Client: The target is a DUF6265 domain-containing protein from Bacteroidota, possibly just one domain of it: MKKIILSLTIFLFAMQTHAQTTEAFKWLTGTWKINTGQGYVVEQWDLLNDSTYCGRSFFVKPSNDTLPQEAILLVLRKGSWYYIPTVIGQNNSKPVTFKVQFVGRSEFICTNPDHDFPQRIAYRRIKNRLFASIEGLNKGKYAKQNFDFSLE

The starting design is a 71-residue minibinder: VDFDDDDDDEELEELLDAFEKRLKKKGSKKEDYVFAIAYAKAALDFEKEFPDSELAKFAKELLKEAEKKLQ

This is the structural model for those sequences.
Amino acid sequence: MKKIILSLTIFLFAMQTHAQTTEAFKWLTGTWKINTGQGYVVEQWDLLNDSTYCGRSFFVKPSNDTLPQEAILLVLRKGSWYYIPTVIGQNNSKPVTFKVQFVGRSEFICTNPDHDFPQRIAYRRIKNRLFASIEGLNKGKYAKQNFDFSLE
Amino acid sequence: VDFDDDDDDEELEELLDAFEKRLKKKGSKKEDYVFAIAYAKAALDFEKEFPDSELAKFAKELLKEAEKKLQ
């Protein structure tokens, strides 16, 4: 009886740990929009597999033409999550890796202290709203920019 | 010796499959290739200390195919 109880305990713990890791950012998935009055800022998040989320941001003009802005990887590697944006332009910027420092039930914070700006990025979901922020020192002066998305 | 590398390769293979699927989906627009290039470059930067990893090799091919398609 003790051996059976121990085996069930180990099995349940392993399943819970795997499910938590696999679903850490499932709350983030969907299409998120900001109405700017001159079009929409859109950020779309998809689960690609058990260890990777893929984000894309783009602007939608009143004409319905789209302008790609950022490609984002959110990747689990060796027990840590990494947030990896790439700014899209004529010759594409280099990707920047931020390490996820905090994972909550419906939020996360990631940092890169060596980046010019931002050094901190945060996401929080409350119901059908997604609050994102970027912040840090920008040319020696503190700056913070907030994004308040609504689920489509 | 490289047991952790095998686990990482499996997860990364799923990522590469997703990139390839997005690139090859019927009706894909030019912007899908722009995003594929950005994802491939991000993967290569992330794997820069392991240029011969399966992810690095696949990301190089994804980058080449996506850039060729945009020409």
């Amino acid at each position: 009886m003790k051996k059976i109880i121990l085996s069930l305990t180990i099995f349940l713990f392993a399943m819970q740990t795997h499910a938590q890791t696999t679903e850490a950012f499932k709350w983030l998935t969907g299409t998120w929009k900001i109405n700017t009055g001159q079009g929409y800022v859109v950020e779309q998040w998809d689960l690609l597999n058990d260890s990777t989320y893929c984000g894309r941001s783009f602007f939608v003009k009143p004409s319905n033409d789209t302008l790609p802005q950022e490609a984002i990887l959110l990747v689990l590697r060796k027990g840590s999550w990494y947030y990896i944006p790439t700014v899209i332009g004529q010759n594409n910027s280099k990707p920047v890796t931020f390490k996820v420092q905090f994972v909550g039930r419906s939020e996360f914070i990631c940092t890169n202290p060596d980046h010019d700006f931002p050094q901190r990025i945060a996401y929080r979901r409350i119901k059908n709203r997604l609050f994102a922020s970027i912040e840090g020192l920008n040319k020696g002066k503190y700056a913070k920019q907030n994004f308040d998305f609504s689920l489509e | 010796v490289d047991f952790d590398d095998d686990d990482d390769d499996e997860e990364l293979e799923e990522l590469l499959d997703a990139f390839e699927k997005r690139l090859k989906k019927k009706g894909s627009k030019k912007e899908d290739y722009v995003f594929a290039i950005a994802y491939a470059k991000a993967a290569l930067d992330f794997e820069k200390e392991f240029p011969d990893s399966e992810l690095a090799k696949f990301a190089k091919e994804l980058l080449k195919e996506a850039e060729k398609k945009l020409q």

How does it sit?

Consultant: Its helix 2 lies across the target's strands. Binder Phe35 rests against target Arg56, Pro68, Ala71 and Ile88, binder Tyr39 against target Cys54, Ala71, Ile72 and Leu73, and binder Phe46 against target Arg77, Tyr82 and Ile84. Helix 1 adds contacts around target Leu48 and Asn49. All structures and shifts in binding here are computed, with no measurement to confirm them.

Client: What does Asp5→His in binder helix 1 do?

Consultant: It ranks about the same, so the starting design remains the running best. Neither side chain touches the target consistently, which may explain the tolerance, although the binder's pose shifts.

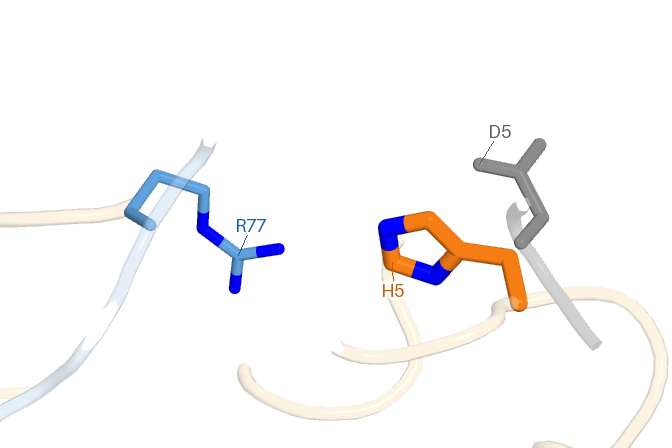
Asp5→His near target Arg77, with the old binder laid onto the new pose, the old side chain gray, the new orange and the target blue. Here and below, any dashes link polar atoms that lie close in one sampled model; the discussion ignores those that don't recur across predictions.

Client: And Glu14→Asn/Phe35→Glu/Ala38→Gln/Tyr39→Met, across helices 1 and 2?

Consultant: This candidate ranks lower and cannot be placed reliably. It removes two interface rings and puts a charge where Phe35 met target Pro68 and Ile88. Lost hydrophobic packing is plausible, but no single mutation can be blamed.

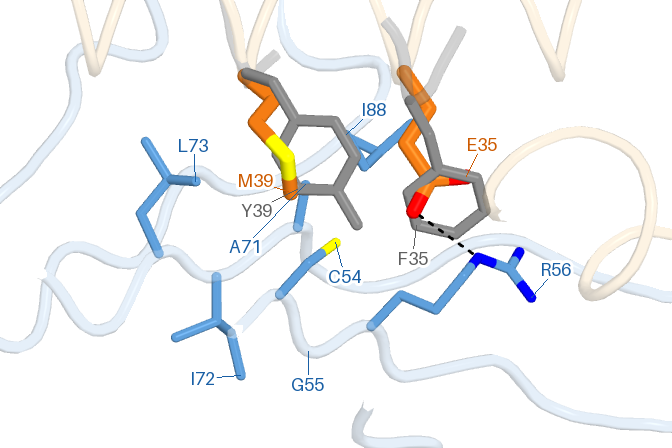
Tyr39→Met and Phe35→Glu with target Cys54, Arg56, Ala71, Leu73 and Ile88.

Client: What about Leu15→Ile/Phe35→Tyr/Tyr39→Leu/Ala42→Asn, in the same helices?

Consultant: It is less likely to bind, by the model. All four original residues made nonpolar contacts, including Leu15 with target Leu48 and Ala42 with target Pro95. Altered shapes and added polarity may fit poorly, though the new pose is too uncertain to tell.

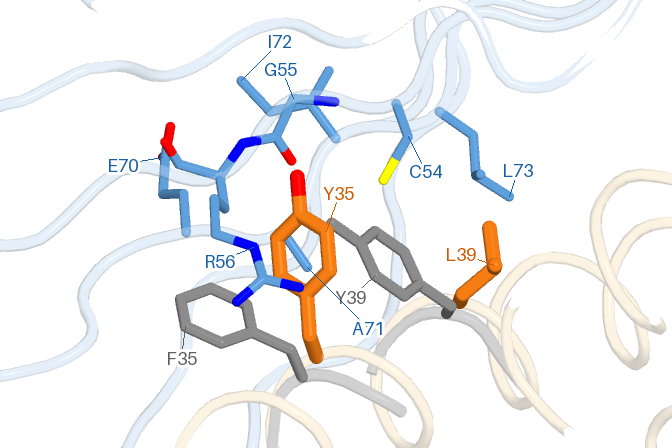
Phe35→Tyr and Tyr39→Leu laid onto the earlier pose, with target Cys54, Arg56, Ala71 and Leu73.

Client: How does Glu47→Asp in helix 2 fare?

Consultant: Predicted binding is essentially unchanged, and the mutation is not kept. Both acids form a salt bridge with target Arg77, whose flexible side chain can apparently reach the shorter partner.

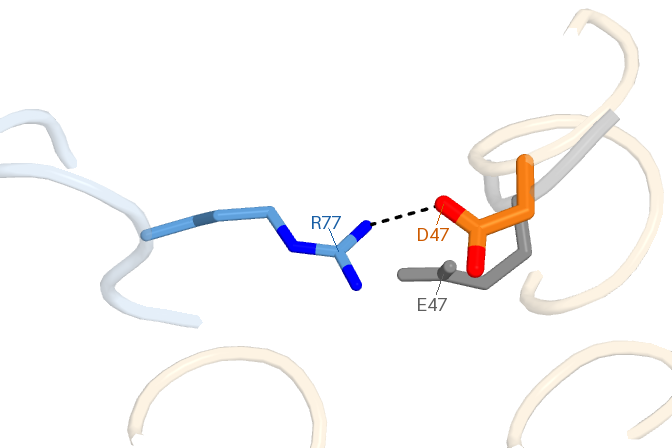
Glu47→Asp beside target Arg77.

Client: And its neighbour, Phe46→Asp?

Consultant: That is predicted to diminish binding, and no dependable pose emerges. Aspartate could in principle pair with target Arg77, but it probably cannot replace the broad surface the ring laid against that residue and target Tyr82 and Ile84.

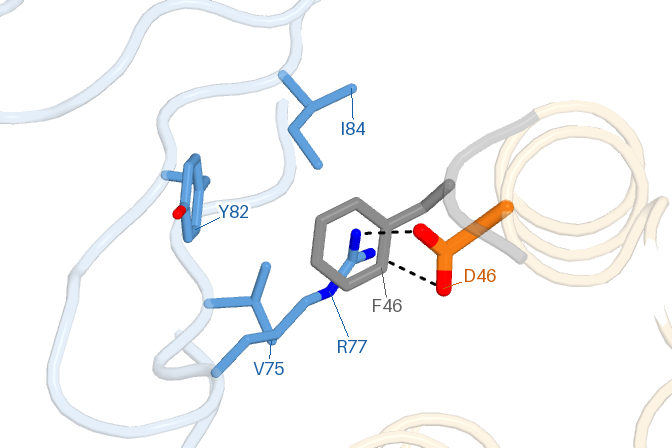
Phe46→Asp with target Val75, Arg77, Tyr82 and Ile84.

Client: What happens with Ala42→Gly, midway along helix 2?

Consultant: It ranks higher and becomes the running best. Alanine leaned on target Pro95, whereas glycine only grazes target Leu73, Ile84, Thr86 and Pro95. Binder Asp5 gains contact with target Lys78, and binder Arg22 no longer sits near the like charge of target Arg56. Glycine usually costs helix stability, but losing the methyl may let this helix settle better on the strands.

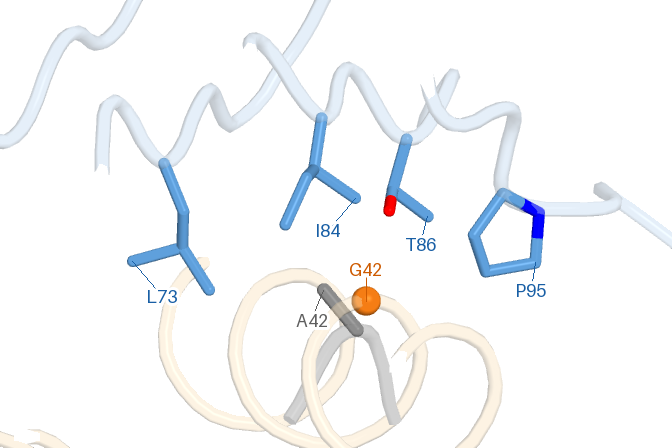
Ala42→Gly with target Leu73, Ile84, Thr86 and Pro95.

Client: On that background, what of Asp5→Lys/Asp8→Trp/Phe35→Gln/Lys41→Asp?

Consultant: It ranks far lower, with no trustworthy pose. Binder Asp5 had a salt bridge to target Lys78, which lysine would tend to repel, and binder Asp8 hydrogen-bonded to that residue's backbone. The Phe35 ring goes too, as does the lysine lying on target Pro95, so several losses could contribute.

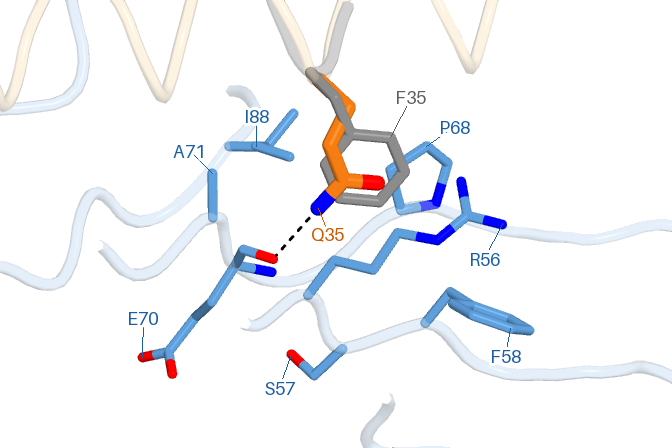
Phe35→Gln with target Arg56, Phe58, Pro68, Ala71 and Ile88.

Client: And Glu31→Arg, early in helix 2?

Consultant: By the model, it is less likely to bind. Arginine keeps the hydrogen bond to target Thr66, but helix 1 loses contacts with target Leu48, Asn49 and Lys78. The local contacts do not explain those distant losses.

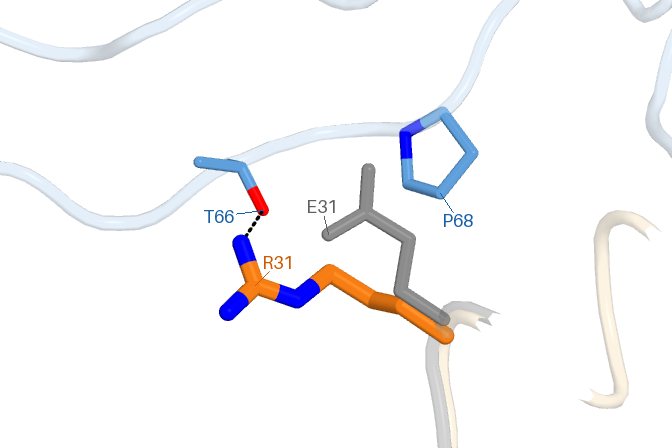
Glu31→Arg near target Thr66 and Pro68, with the old binder laid onto the new pose.

Client: How about Asp5→Glu/Phe19→Tyr/Ala38→Gln/Phe46→Tyr, in helices 1 and 2?

Consultant: The combination ranks lower. Binder Gln38 adds hydrogen bonding to the target backbone at Gln69, but positions 35 and 38 both leave target Ile88. Position 5 loses its salt bridge to target Lys78, and position 46 leaves target Tyr82. The extra hydrogen bonds seem not to repay those losses.

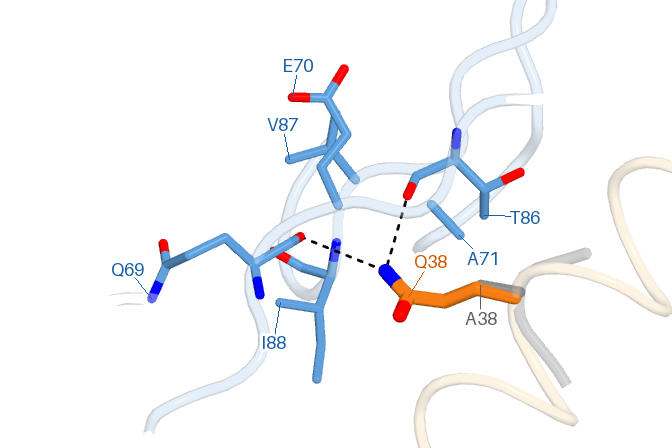
Ala38→Gln with target Gln69, Glu70, Ala71, Thr86 and Ile88.

Client: What about Glu31→Ile/Phe35→Met/Phe46→Tyr/Glu47→Met, all in helix 2?

Consultant: Together they are predicted to diminish binding sharply, and the placement becomes uncertain. The side chains that bonded to target Thr66 and Arg77 turn nonpolar, while both interface phenylalanines change. Their effects cannot be separated here.

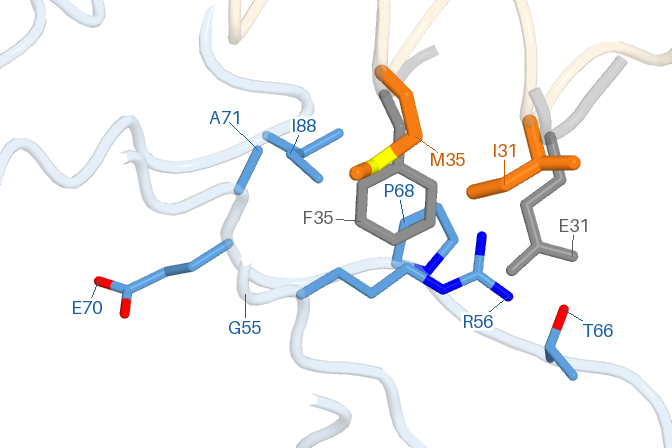
Phe35→Met and Glu31→Ile with target Arg56, Thr66, Pro68 and Ile88.

Client: And Asp9→Gln/Glu31→Val/Tyr39→Ile/Asp45→Tyr?

Consultant: This candidate ranks lower. Binder Val31, Ile39 and Tyr45 all find packing partners, but the hydrogen bonds to target Thr66, Gly55 and Thr97 disappear, as does binder Asp9's salt bridge to target Arg77. Giving up these polar contacts together may be the cost.

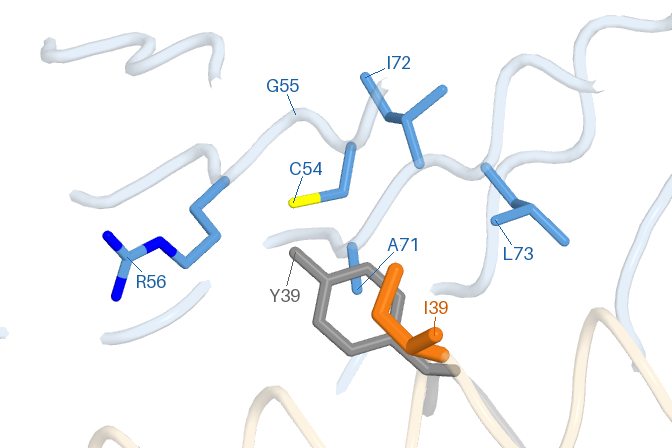
Tyr39→Ile with target Cys54, Gly55, Ala71 and Leu73.

Client: What does Phe46→Tyr do alone?

Consultant: It makes the design far less likely to bind, by the model. The ring still meets target Val75, Arg77, Tyr82 and Ile84, and even gains a hydrogen bond to Arg77. Elsewhere, binder Glu11 loses its backbone bond to target Asn49, and binder Arg22 again approaches target Arg56. Partly burying a hydroxyl may be costly, but the contacts do not account for so large a drop.

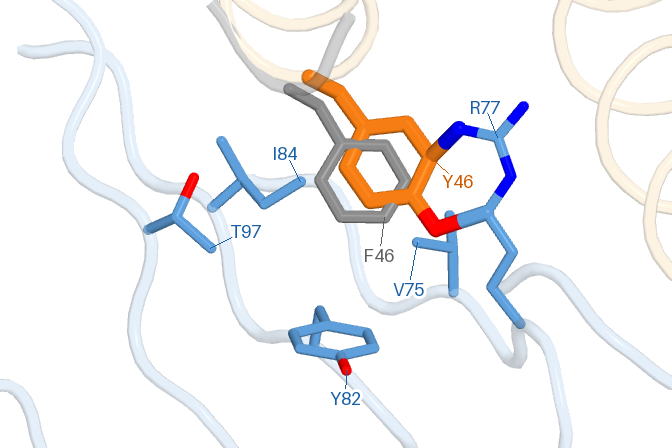
Phe46→Tyr with target Val75, Arg77, Tyr82, Ile84 and Thr97.

Client: What about Ser28→Asn/Glu31→Asn/Leu55→Asn/Phe58→Leu, spanning a binder loop and helices 2 and 3?

Consultant: The set is predicted to boost binding, and all four join the running best. Binder Asn31 keeps the hydrogen bond to target Thr66, adds one to its backbone and nestles against target Pro68. An amide can both donate and accept, which may suit this strand. Binder Asn55 merely brushes target Arg77, and binder positions 28 and 58 make no lasting contact. Asn31 is thus a plausible contributor, but no candidate isolates it.

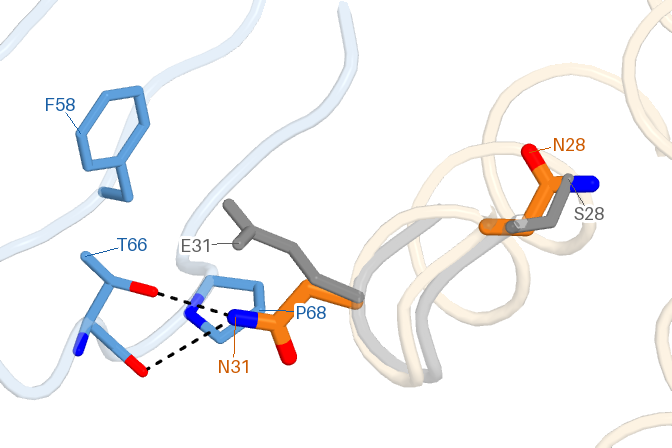
Glu31→Asn and Ser28→Asn with target Phe58, Thr66 and Pro68.

Client: From there, how does Lys41→Tyr in helix 2 do?

Consultant: It ranks far lower. Lysine only skimmed target Thr86, Ser93 and Pro95, while tyrosine presses on Pro95, and binder Asp8 loses contact with target Leu76. A rigid ring may suit this loop less than a flexible, charged chain, though the contacts leave the size of the drop unexplained.

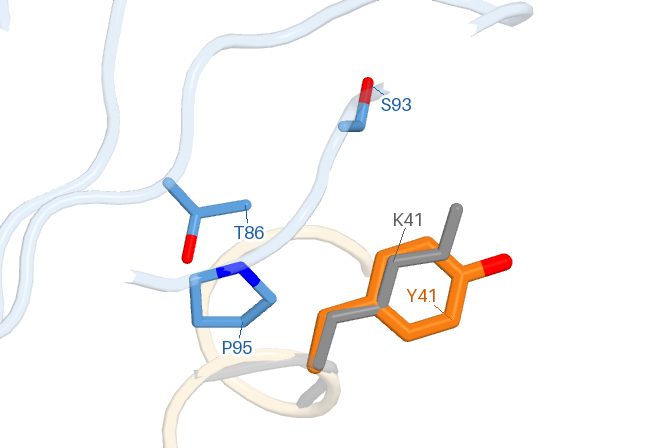
Lys41→Tyr with target Thr86, Ser93 and Pro95.

Client: And Ala43→Ser, in the same helix?

Consultant: That is predicted to diminish binding greatly. Either residue makes only glancing contact with target Leu73, although helix 1 loses packing against target Asn49 and Leu76. The contacts give no clear cause; serine's polarity or lower helix propensity might disturb the binder itself.

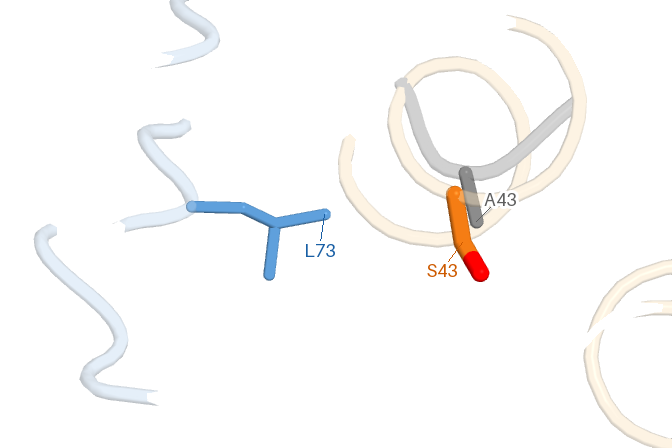
Ala43→Ser beside target Leu73.

Client: What happens with Phe35→Leu?

Consultant: The candidate is much less likely to bind, by the model. Leucine keeps target Phe58 and Pro68 and reaches Glu70, but gives up Arg56 and Ile88. The pose moves, and binder Asp8 loses its contacts with target Leu76, Arg77 and Lys78. Hydrophobicity alone seems insufficient without the ring's reach and flat face.

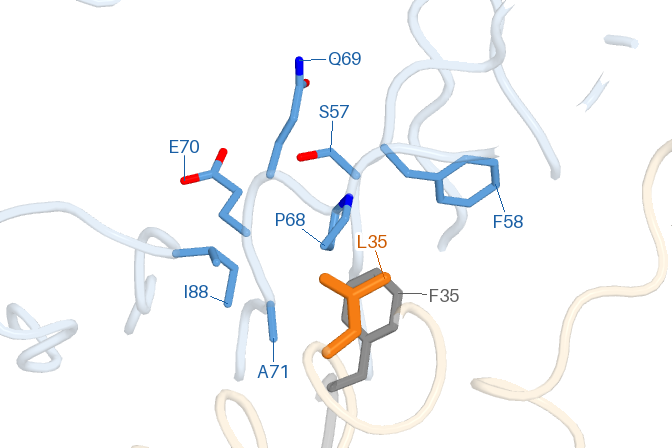
Phe35→Leu with target Phe58, Pro68, Glu70 and Ile88.

Client: And Tyr39→Phe, one helical turn along?

Consultant: It ranks higher and is carried forward. Removing the hydroxyl gives up the hydrogen bond to the backbone of target Gly55, but the ring keeps target Cys54, Ala71 and Leu73 and adds Arg56 and Ile72. Freed from satisfying a polar group, it may seat more snugly.

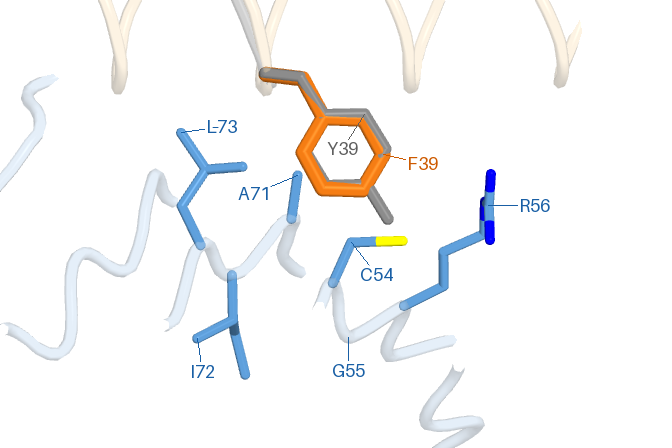
Tyr39→Phe with target Cys54, Gly55, Arg56, Ala71, Ile72 and Leu73.

Client: Which design is best overall?

Consultant: The one carrying Ser28→Asn/Glu31→Asn/Tyr39→Phe/Ala42→Gly/Leu55→Asn/Phe58→Leu. It ranks far higher than the start, and its interface is predicted with confidence: VDFDDDDDDEELEELLDAFEKRLKKKGNKKNDYVFAIAFAKGALDFEKEFPDSENAKLAKELLKEAEKKLQ

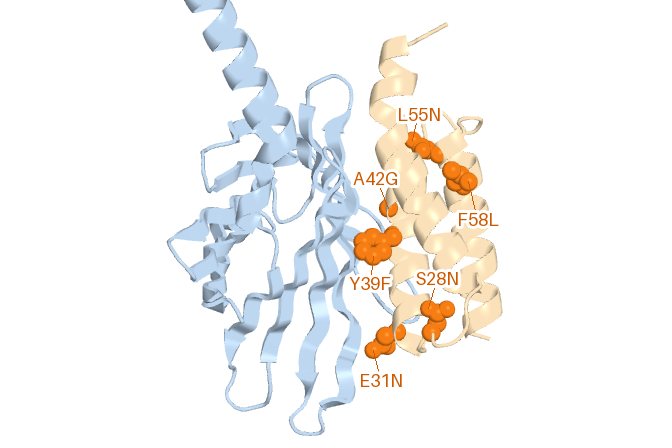
The whole final complex, with the target pale blue, the binder pale orange and side chains that differ from the start as orange spheres.

Client: So what does this target want from a binder?

Consultant: The predictions favor a helix presenting three phenylalanines to the strands: binder Phe35 near target Pro68 and Ile88, binder Phe39 over target Cys54, Ala71 and Leu73, and binder Phe46 among target Val75, Arg77, Tyr82 and Ile84. Between them, they favor small residues, with glycine at 42, alanine at 43 and probably alanine at 38, which changes only in combinations.

Around that core, the favored design offers polar partners. Binder Asp8, Asp9 and either acid at 47 face target Arg77 and Lys78, and binder Glu11 meets target Asn49 and Ser51. Binder Asn31 bonds to target Thr66, though its support comes from a group of mutations.

The predictions argue against leucine at binder position 35, aspartate or tyrosine at 46, arginine at 31, tyrosine at 41 and serine at 43. At both 39 and 46, they prefer a plain ring to a tyrosine, even when tyrosine offers a hydrogen bond.